The target is a bacterial carboxymuconolactone decarboxylase-like domain-containing protein.

Target sequence: MDEEKKLELARRITDALPAPEEIRDDWGKMIVDTVLPLGVWSREGLSARDRSLITIAALTALYRPNELKLHMARGLDNGLSRSEISEVVIHMAIYGGFPVAVEGMHIAKQVFDEQS

Starting minibinder sequence: HERRLTAEEAEREIDEASEEILEEAVEELEELKREAGGDPDKVPPDAVSIALNMAMFKIADAKAEILRRI

A model of the two together, with the target as the first chain:
Amino acid sequence: MDEEKKLELARRITDALPAPEEIRDDWGKMIVDTVLPLGVWSREGLSARDRSLITIAALTALYRPNELKLHMARGLDNGLSRSEISEVVIHMAIYGGFPVAVEGMHIAKQVFDEQS
Amino acid sequence: HERRLTAEEAEREIDEASEEILEEAVEELEELKREAGGDPDKVPPDAVSIALNMAMFKIADAKAEILRRI
């Protein structure tokens, strides 16, 4: 992808995303240049399965229910079982707190019900 | 019975797929902005996060598929 195209995409991303003025252009360029095409999910070193496991744990503890729903579905596609996803949520009751684990179980049930 | 790729051909295919996927993601973000009345401050942040995550999944999947053909 040539530099002119990268700058065009960066401006279009920046125009659609709220970001502080002092970092907007750098943020848009970072998304195009490094986060999306060469980002963490493409790296070797951890399998896509293990990356999904970590992501589900973090999103449970951070109370991000809509992203959590996406990543639980992706975790099943990446080879996690329903039981493993449930166990991650249980584990976060200790480290993220019981309220976020209760919400995580609700979301897990929604994801599993939608796949049947 | 796929044709095998050289490393340079695979790199070029990954770049082309990544550009197409990024273009699609940008178009989705612009649609979200239109749905928000043209005001990026009213685009739901979770919708943005989901669109970017979908692009990352598609790039990772395309890279894996292309690399299997080396």

All structures and effects described here come from computational prediction, and real binding may differ.

The first variant, V26I, leaves predicted affinity about the same. Val26, in the binder's first helix, rests against the target's Leu9, Arg12 and Ile13, and isoleucine meets the same residues. Nearby, binder Glu19 gains a salt bridge to target Lys5 while binder Glu23 loses one to Arg12. The extra methyl group seems tolerated without adding much, and the starting design remains the baseline.

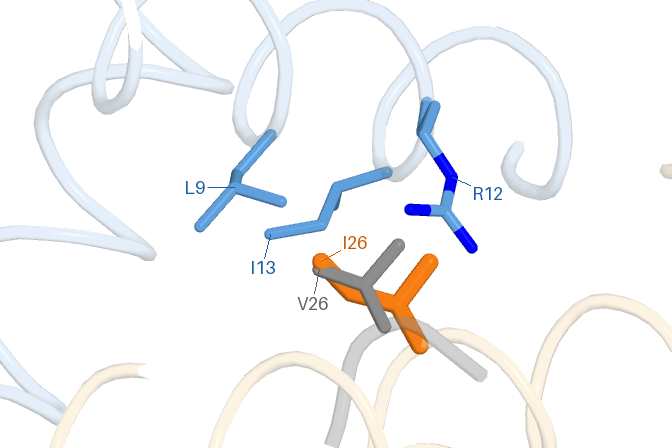
V26I beside target Leu9, Arg12 and Ile13, with the old side chain in gray, the new one in orange and target residues in blue. Throughout, dashed lines are the polar contacts of just the one model drawn; a bond that most other predictions lack is treated as absent in the text.

With L29A+D46I, predicted affinity decreases. In the baseline, Leu29 of the first helix touches target Ile13, and Asp46 of the second helix hydrogen-bonds to target Asn66. The variant cannot be placed reliably on the target, so its contacts are unknown. Alanine offers less hydrophobic surface and the isoleucine side chain cannot hydrogen-bond, so either edit could be responsible. Neither is kept.

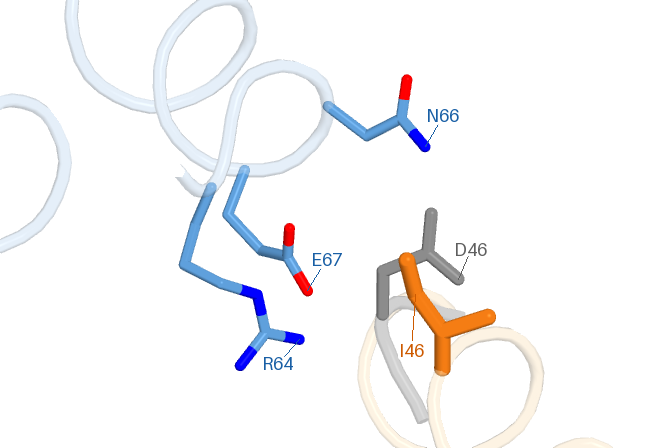
D46I with target Arg64, Asn66 and Glu67.

E30W+S49R also lowers predicted affinity. The edits remove Glu30, which forms a salt bridge from the first helix to target Arg12, and Ser49, a small second-helix residue lying against target Glu67. Both replacements are bulky and may be hard to accommodate, but without a dependable model of the complex the cause stays open.

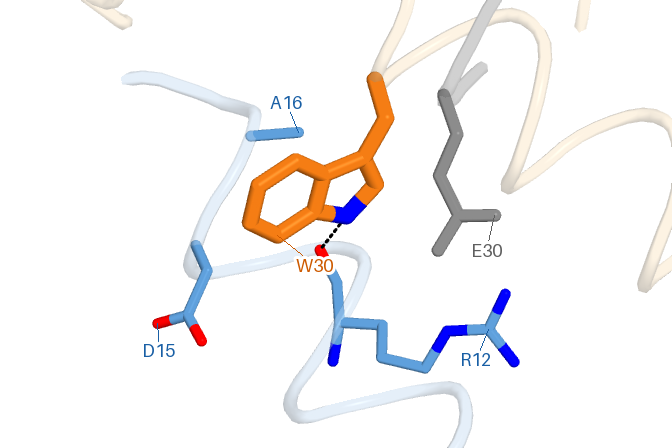
E30W near target Arg12, Asp15 and Ala16.

Predicted affinity increases with I59T. In the binder's second helix, Ile59 leans on the target loop residues Leu36 and Pro37. Threonine preserves those contacts, adds packing against target Val35 and hydrogen-bonds to its backbone. A small branched side chain with a hydroxyl appears to suit this mix of nonpolar side chains and accessible backbone. Elsewhere, binder Asp15 picks up target Met1, and binder Ala55 meets Val35. This variant becomes the baseline.

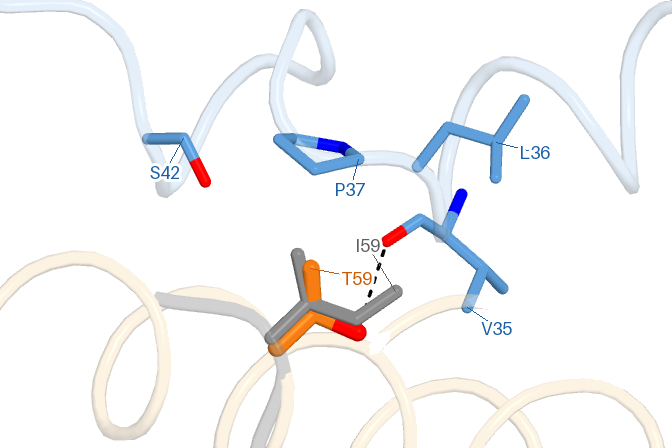
I59T among target Val35, Leu36, Pro37 and Ser42.

When S49R is made alone on the new baseline, predicted affinity decreases. Ser49 here hydrogen-bonds to target Glu67. Arginine forms a salt bridge with that glutamate, but also brings its positive charge close to target Arg64, and binder Ile50 loses touch with target Asn66. Repulsion and added bulk may outweigh the new ion pair, a reason to check every charge around a potential partner. Serine stays.

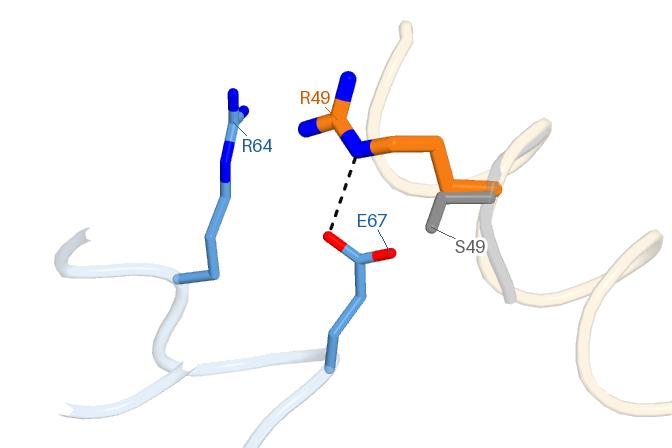
S49R with target Arg64 and Glu67.

The pair P40T+F57W brings a decrease in predicted affinity. In the binder's loop, threonine retains the contacts of Pro40 with target Ala16 and Leu17 and adds Pro18. In the second helix, tryptophan touches target Trp41, Leu70, His71 and Arg74, just as Phe57 does. The contacts do not explain the decline, though a more flexible loop or a poorer fit of the larger ring could contribute.

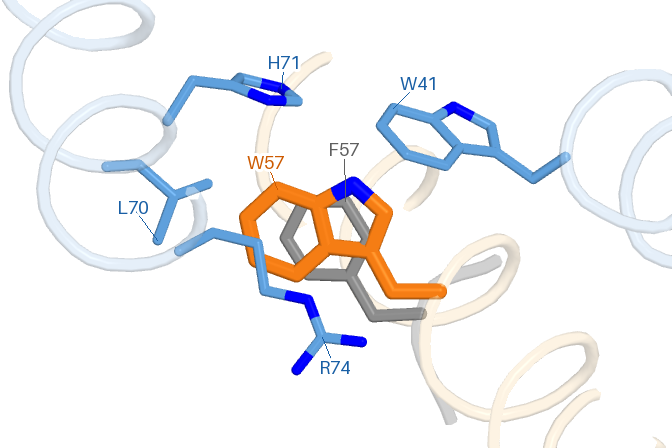
F57W alongside target Trp41, Leu70, His71 and Arg74.

For L52Y+F57D, predicted affinity decreases sharply. Binder Leu52 normally lies against target Ile31, and Phe57 occupies the site around target Trp41 and Leu70. No trustworthy bound arrangement emerges for the variant. Swapping an aromatic ring for a short, charged side chain plausibly costs packing and adds a desolvation penalty, although the tyrosine may share the blame.

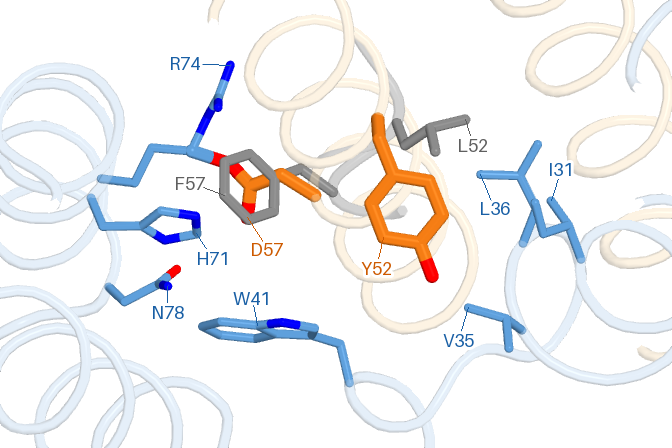
L52Y+F57D with target residues including Ile31, Val35, Trp41, His71 and Arg74.

The single edit F57Y decreases predicted affinity. Tyrosine still reaches target Trp41 and Arg74, but gives up Leu70 and His71. Other contacts go too, including the hydrogen bond from binder Asn53 to His71 and the packing of binder Met56 against Trp41. The site seems to have little tolerance even for an added hydroxyl, and the baseline keeps phenylalanine.

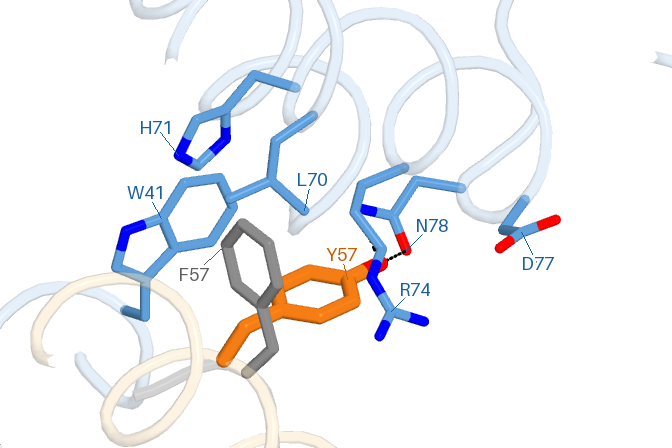
F57Y with target Trp41, Leu70, His71, Arg74, Asp77 and Asn78.

E23K reverses a charge on the first helix, and predicted affinity goes down. Glu23 forms a salt bridge with target Lys5, whereas lysine puts a like charge beside it. New packing against target Leu9 and a salt bridge from binder Glu19 to Lys5 apparently fail to make up for turning attraction into repulsion.

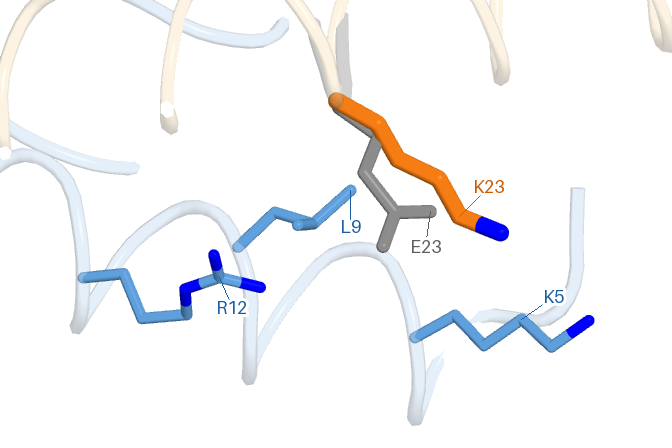
E23K near target Lys5, Leu9 and Arg12.

With A25F+M54E, predicted affinity increases. Ala25, in the first helix, has no consistent contact with the target, while phenylalanine reaches a hydrophobic patch formed by target Ile13, Ile31 and Val35. Binder position 54 touches target Leu70 as either methionine or glutamate. Among other shifts, binder Asp46 gains a salt bridge to target Arg64 while nearing the like-charged Glu67, and binder Asp15 lets go of target Met1. Covering the hydrophobic patch is a plausible source of the gain, but this variant does not separate the two edits. Both enter the baseline.

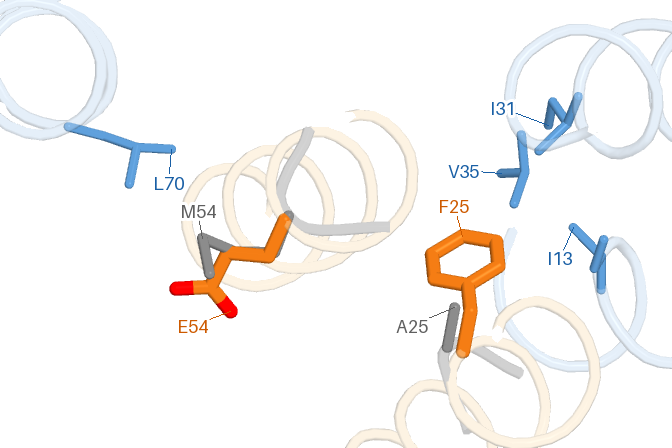
A25F+M54E with target Ile13, Ile31, Val35 and Leu70.

A large decrease in predicted affinity follows L22M+A55M. Leu22, in the first helix, nestles among target Met1, Leu9, Val32, Val35 and Leu36, and methionine there loses Met1 and Val32. On the second helix, Met55 touches Val35 as alanine does. Binder Phe25, although unedited, loses its whole patch. The longer side chains may crowd the area around Val35 and displace the ring.

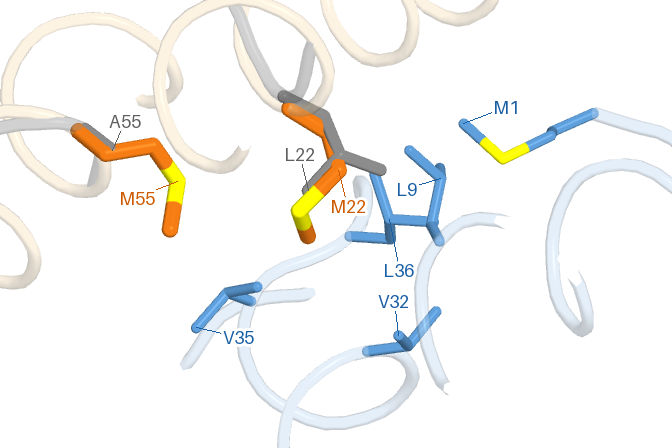
L22M+A55M among target Met1, Leu9, Val32, Val35 and Leu36.

T59Y reduces predicted affinity substantially. Tyrosine forfeits threonine's backbone hydrogen bond and its packing against target Val35, Leu36 and Pro37, touching only Gly39 instead. Binder Ile14 and Ser18 also come away from Pro37. The ring is probably too large to tuck against this loop, and it holds its hydroxyl much farther out. Thr59 is retained.

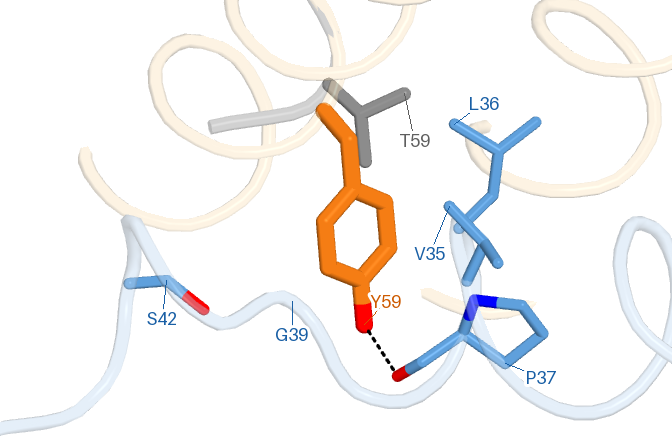
T59Y beside target Val35, Leu36, Pro37, Gly39 and Ser42.

Under F25Y, predicted affinity decreases steeply. Tyrosine keeps the contact with target Ile31 but loses Ile13 and Val35, while binder Thr59 slips off target Leu36 and Pro37. The patch's aliphatic side chains offer a hydroxyl no hydrogen-bond partner, which may force the ring to shift. This single edit supports the value of a fully nonpolar ring at position 25.

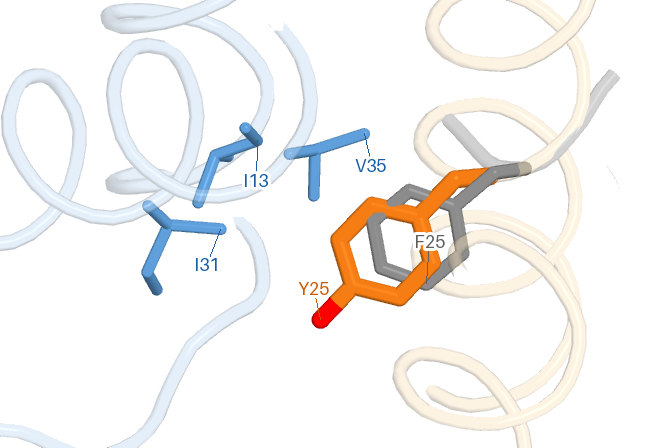
F25Y with target Ile13, Ile31 and Val35.

Predicted affinity decreases for E30W+A55I. Tryptophan trades the salt bridge between binder Glu30 and target Arg12 for a hydrogen bond to that residue's backbone and packing against target Asp15 and Ala16. Ile55 still touches target Val35, but binder Phe25 no longer does, and binder Leu22 and Val26 lose some packing. The missing ion pair, crowding at position 55, or both could account for the result.

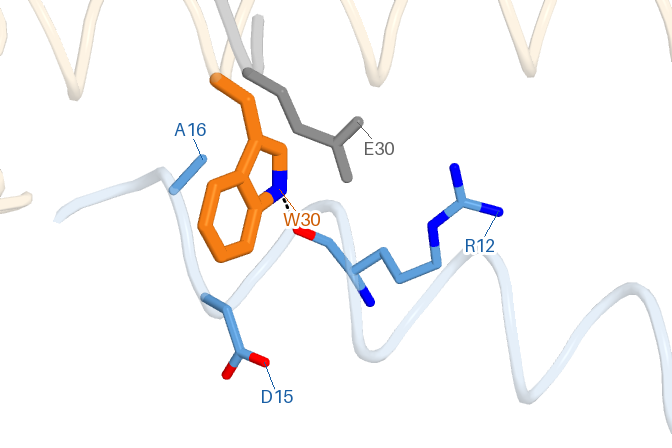
E30W alongside target Arg12, Asp15 and Ala16.

E27S+A55S introduces two serines, and predicted affinity falls. Binder position 27 only grazes target Arg12 before and after, and position 55 stays against target Val35. Binder Glu19 gains contact with target Lys5 as binder Pro40 loses target Pro18, so the contacts give no clear explanation. A hydroxyl beside a nonpolar valine, or less negative charge near Arg12, might be unfavorable. The baseline is unchanged.

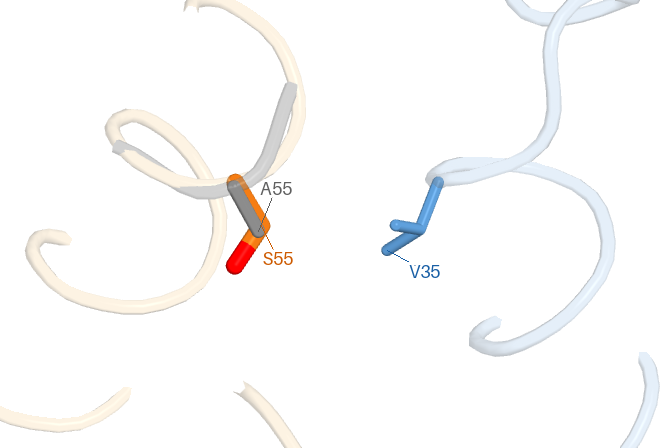
A55S next to target Val35.

V48A+I50W, both in the second helix, increases predicted affinity. Alanine maintains valine's contact with target Leu17. Ile50 touches target Glu67 and Leu70, whereas tryptophan touches only Leu70, and binder Thr59 loses target Leu36. The gain is not evident from these contacts. The broad indole ring may cover Leu70 better, or alanine may stabilize the helix, but neither edit can be credited alone. Both are carried forward.

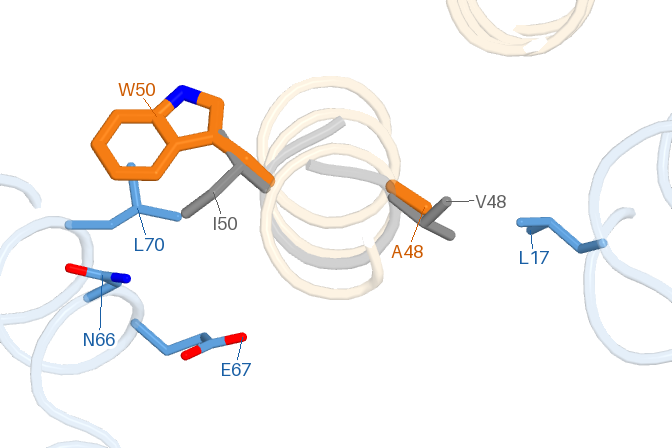
V48A+I50W with target Leu17, Asn66, Glu67 and Leu70.

That variant is the best overall. It differs from the start by A25F+V48A+I50W+M54E+I59T, with much higher predicted affinity and a confidently modelled interface.

Final sequence: HERRLTAEEAEREIDEASEEILEEFVEELEELKREAGGDPDKVPPDAASWALNEAMFKTADAKAEILRRI

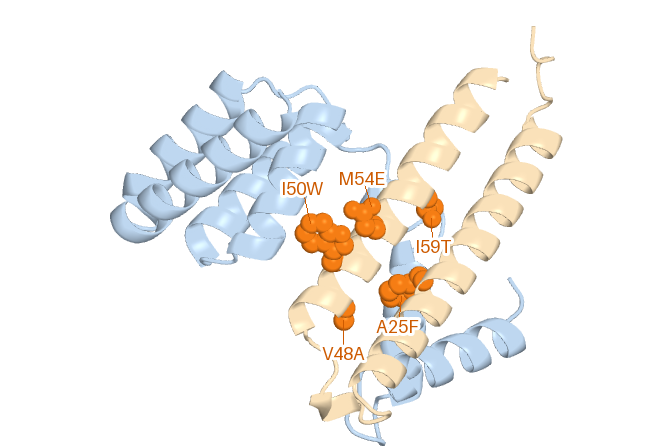
The final complex, with the target in pale blue, the binder in pale orange and the side chains that differ from the start as orange spheres.

Against this target, the predictions favor a closely fitted hydrophobic center. On the binder's first helix, Leu22 and Phe25, supported by Val26 and Leu29, cover the target surface around Leu9, Ile13, Ile31 and Val35, and position 26 also accepts isoleucine. On the second helix, Phe57 is preferred against target Trp41, Leu70, His71 and Arg74. Position 59 does best with compact threonine, which can both pack and hydrogen-bond to the backbone of target Val35. Ala48 and Trp50 are favored as a pair. Alanine is the safest choice at position 55, although its replacements all come with a second edit.

Around that center, the predictions favor complementary polar groups: acidic binder residues at 23 and 30 facing target Lys5 and Arg12, binder Asp46 beside target Arg64 and Asn66, and a small serine at 49 beside target Glu67. They argue against positive charge at binder positions 23 and 49, a hydroxyl on the ring at 25 or 57, and a bulky aromatic at 59.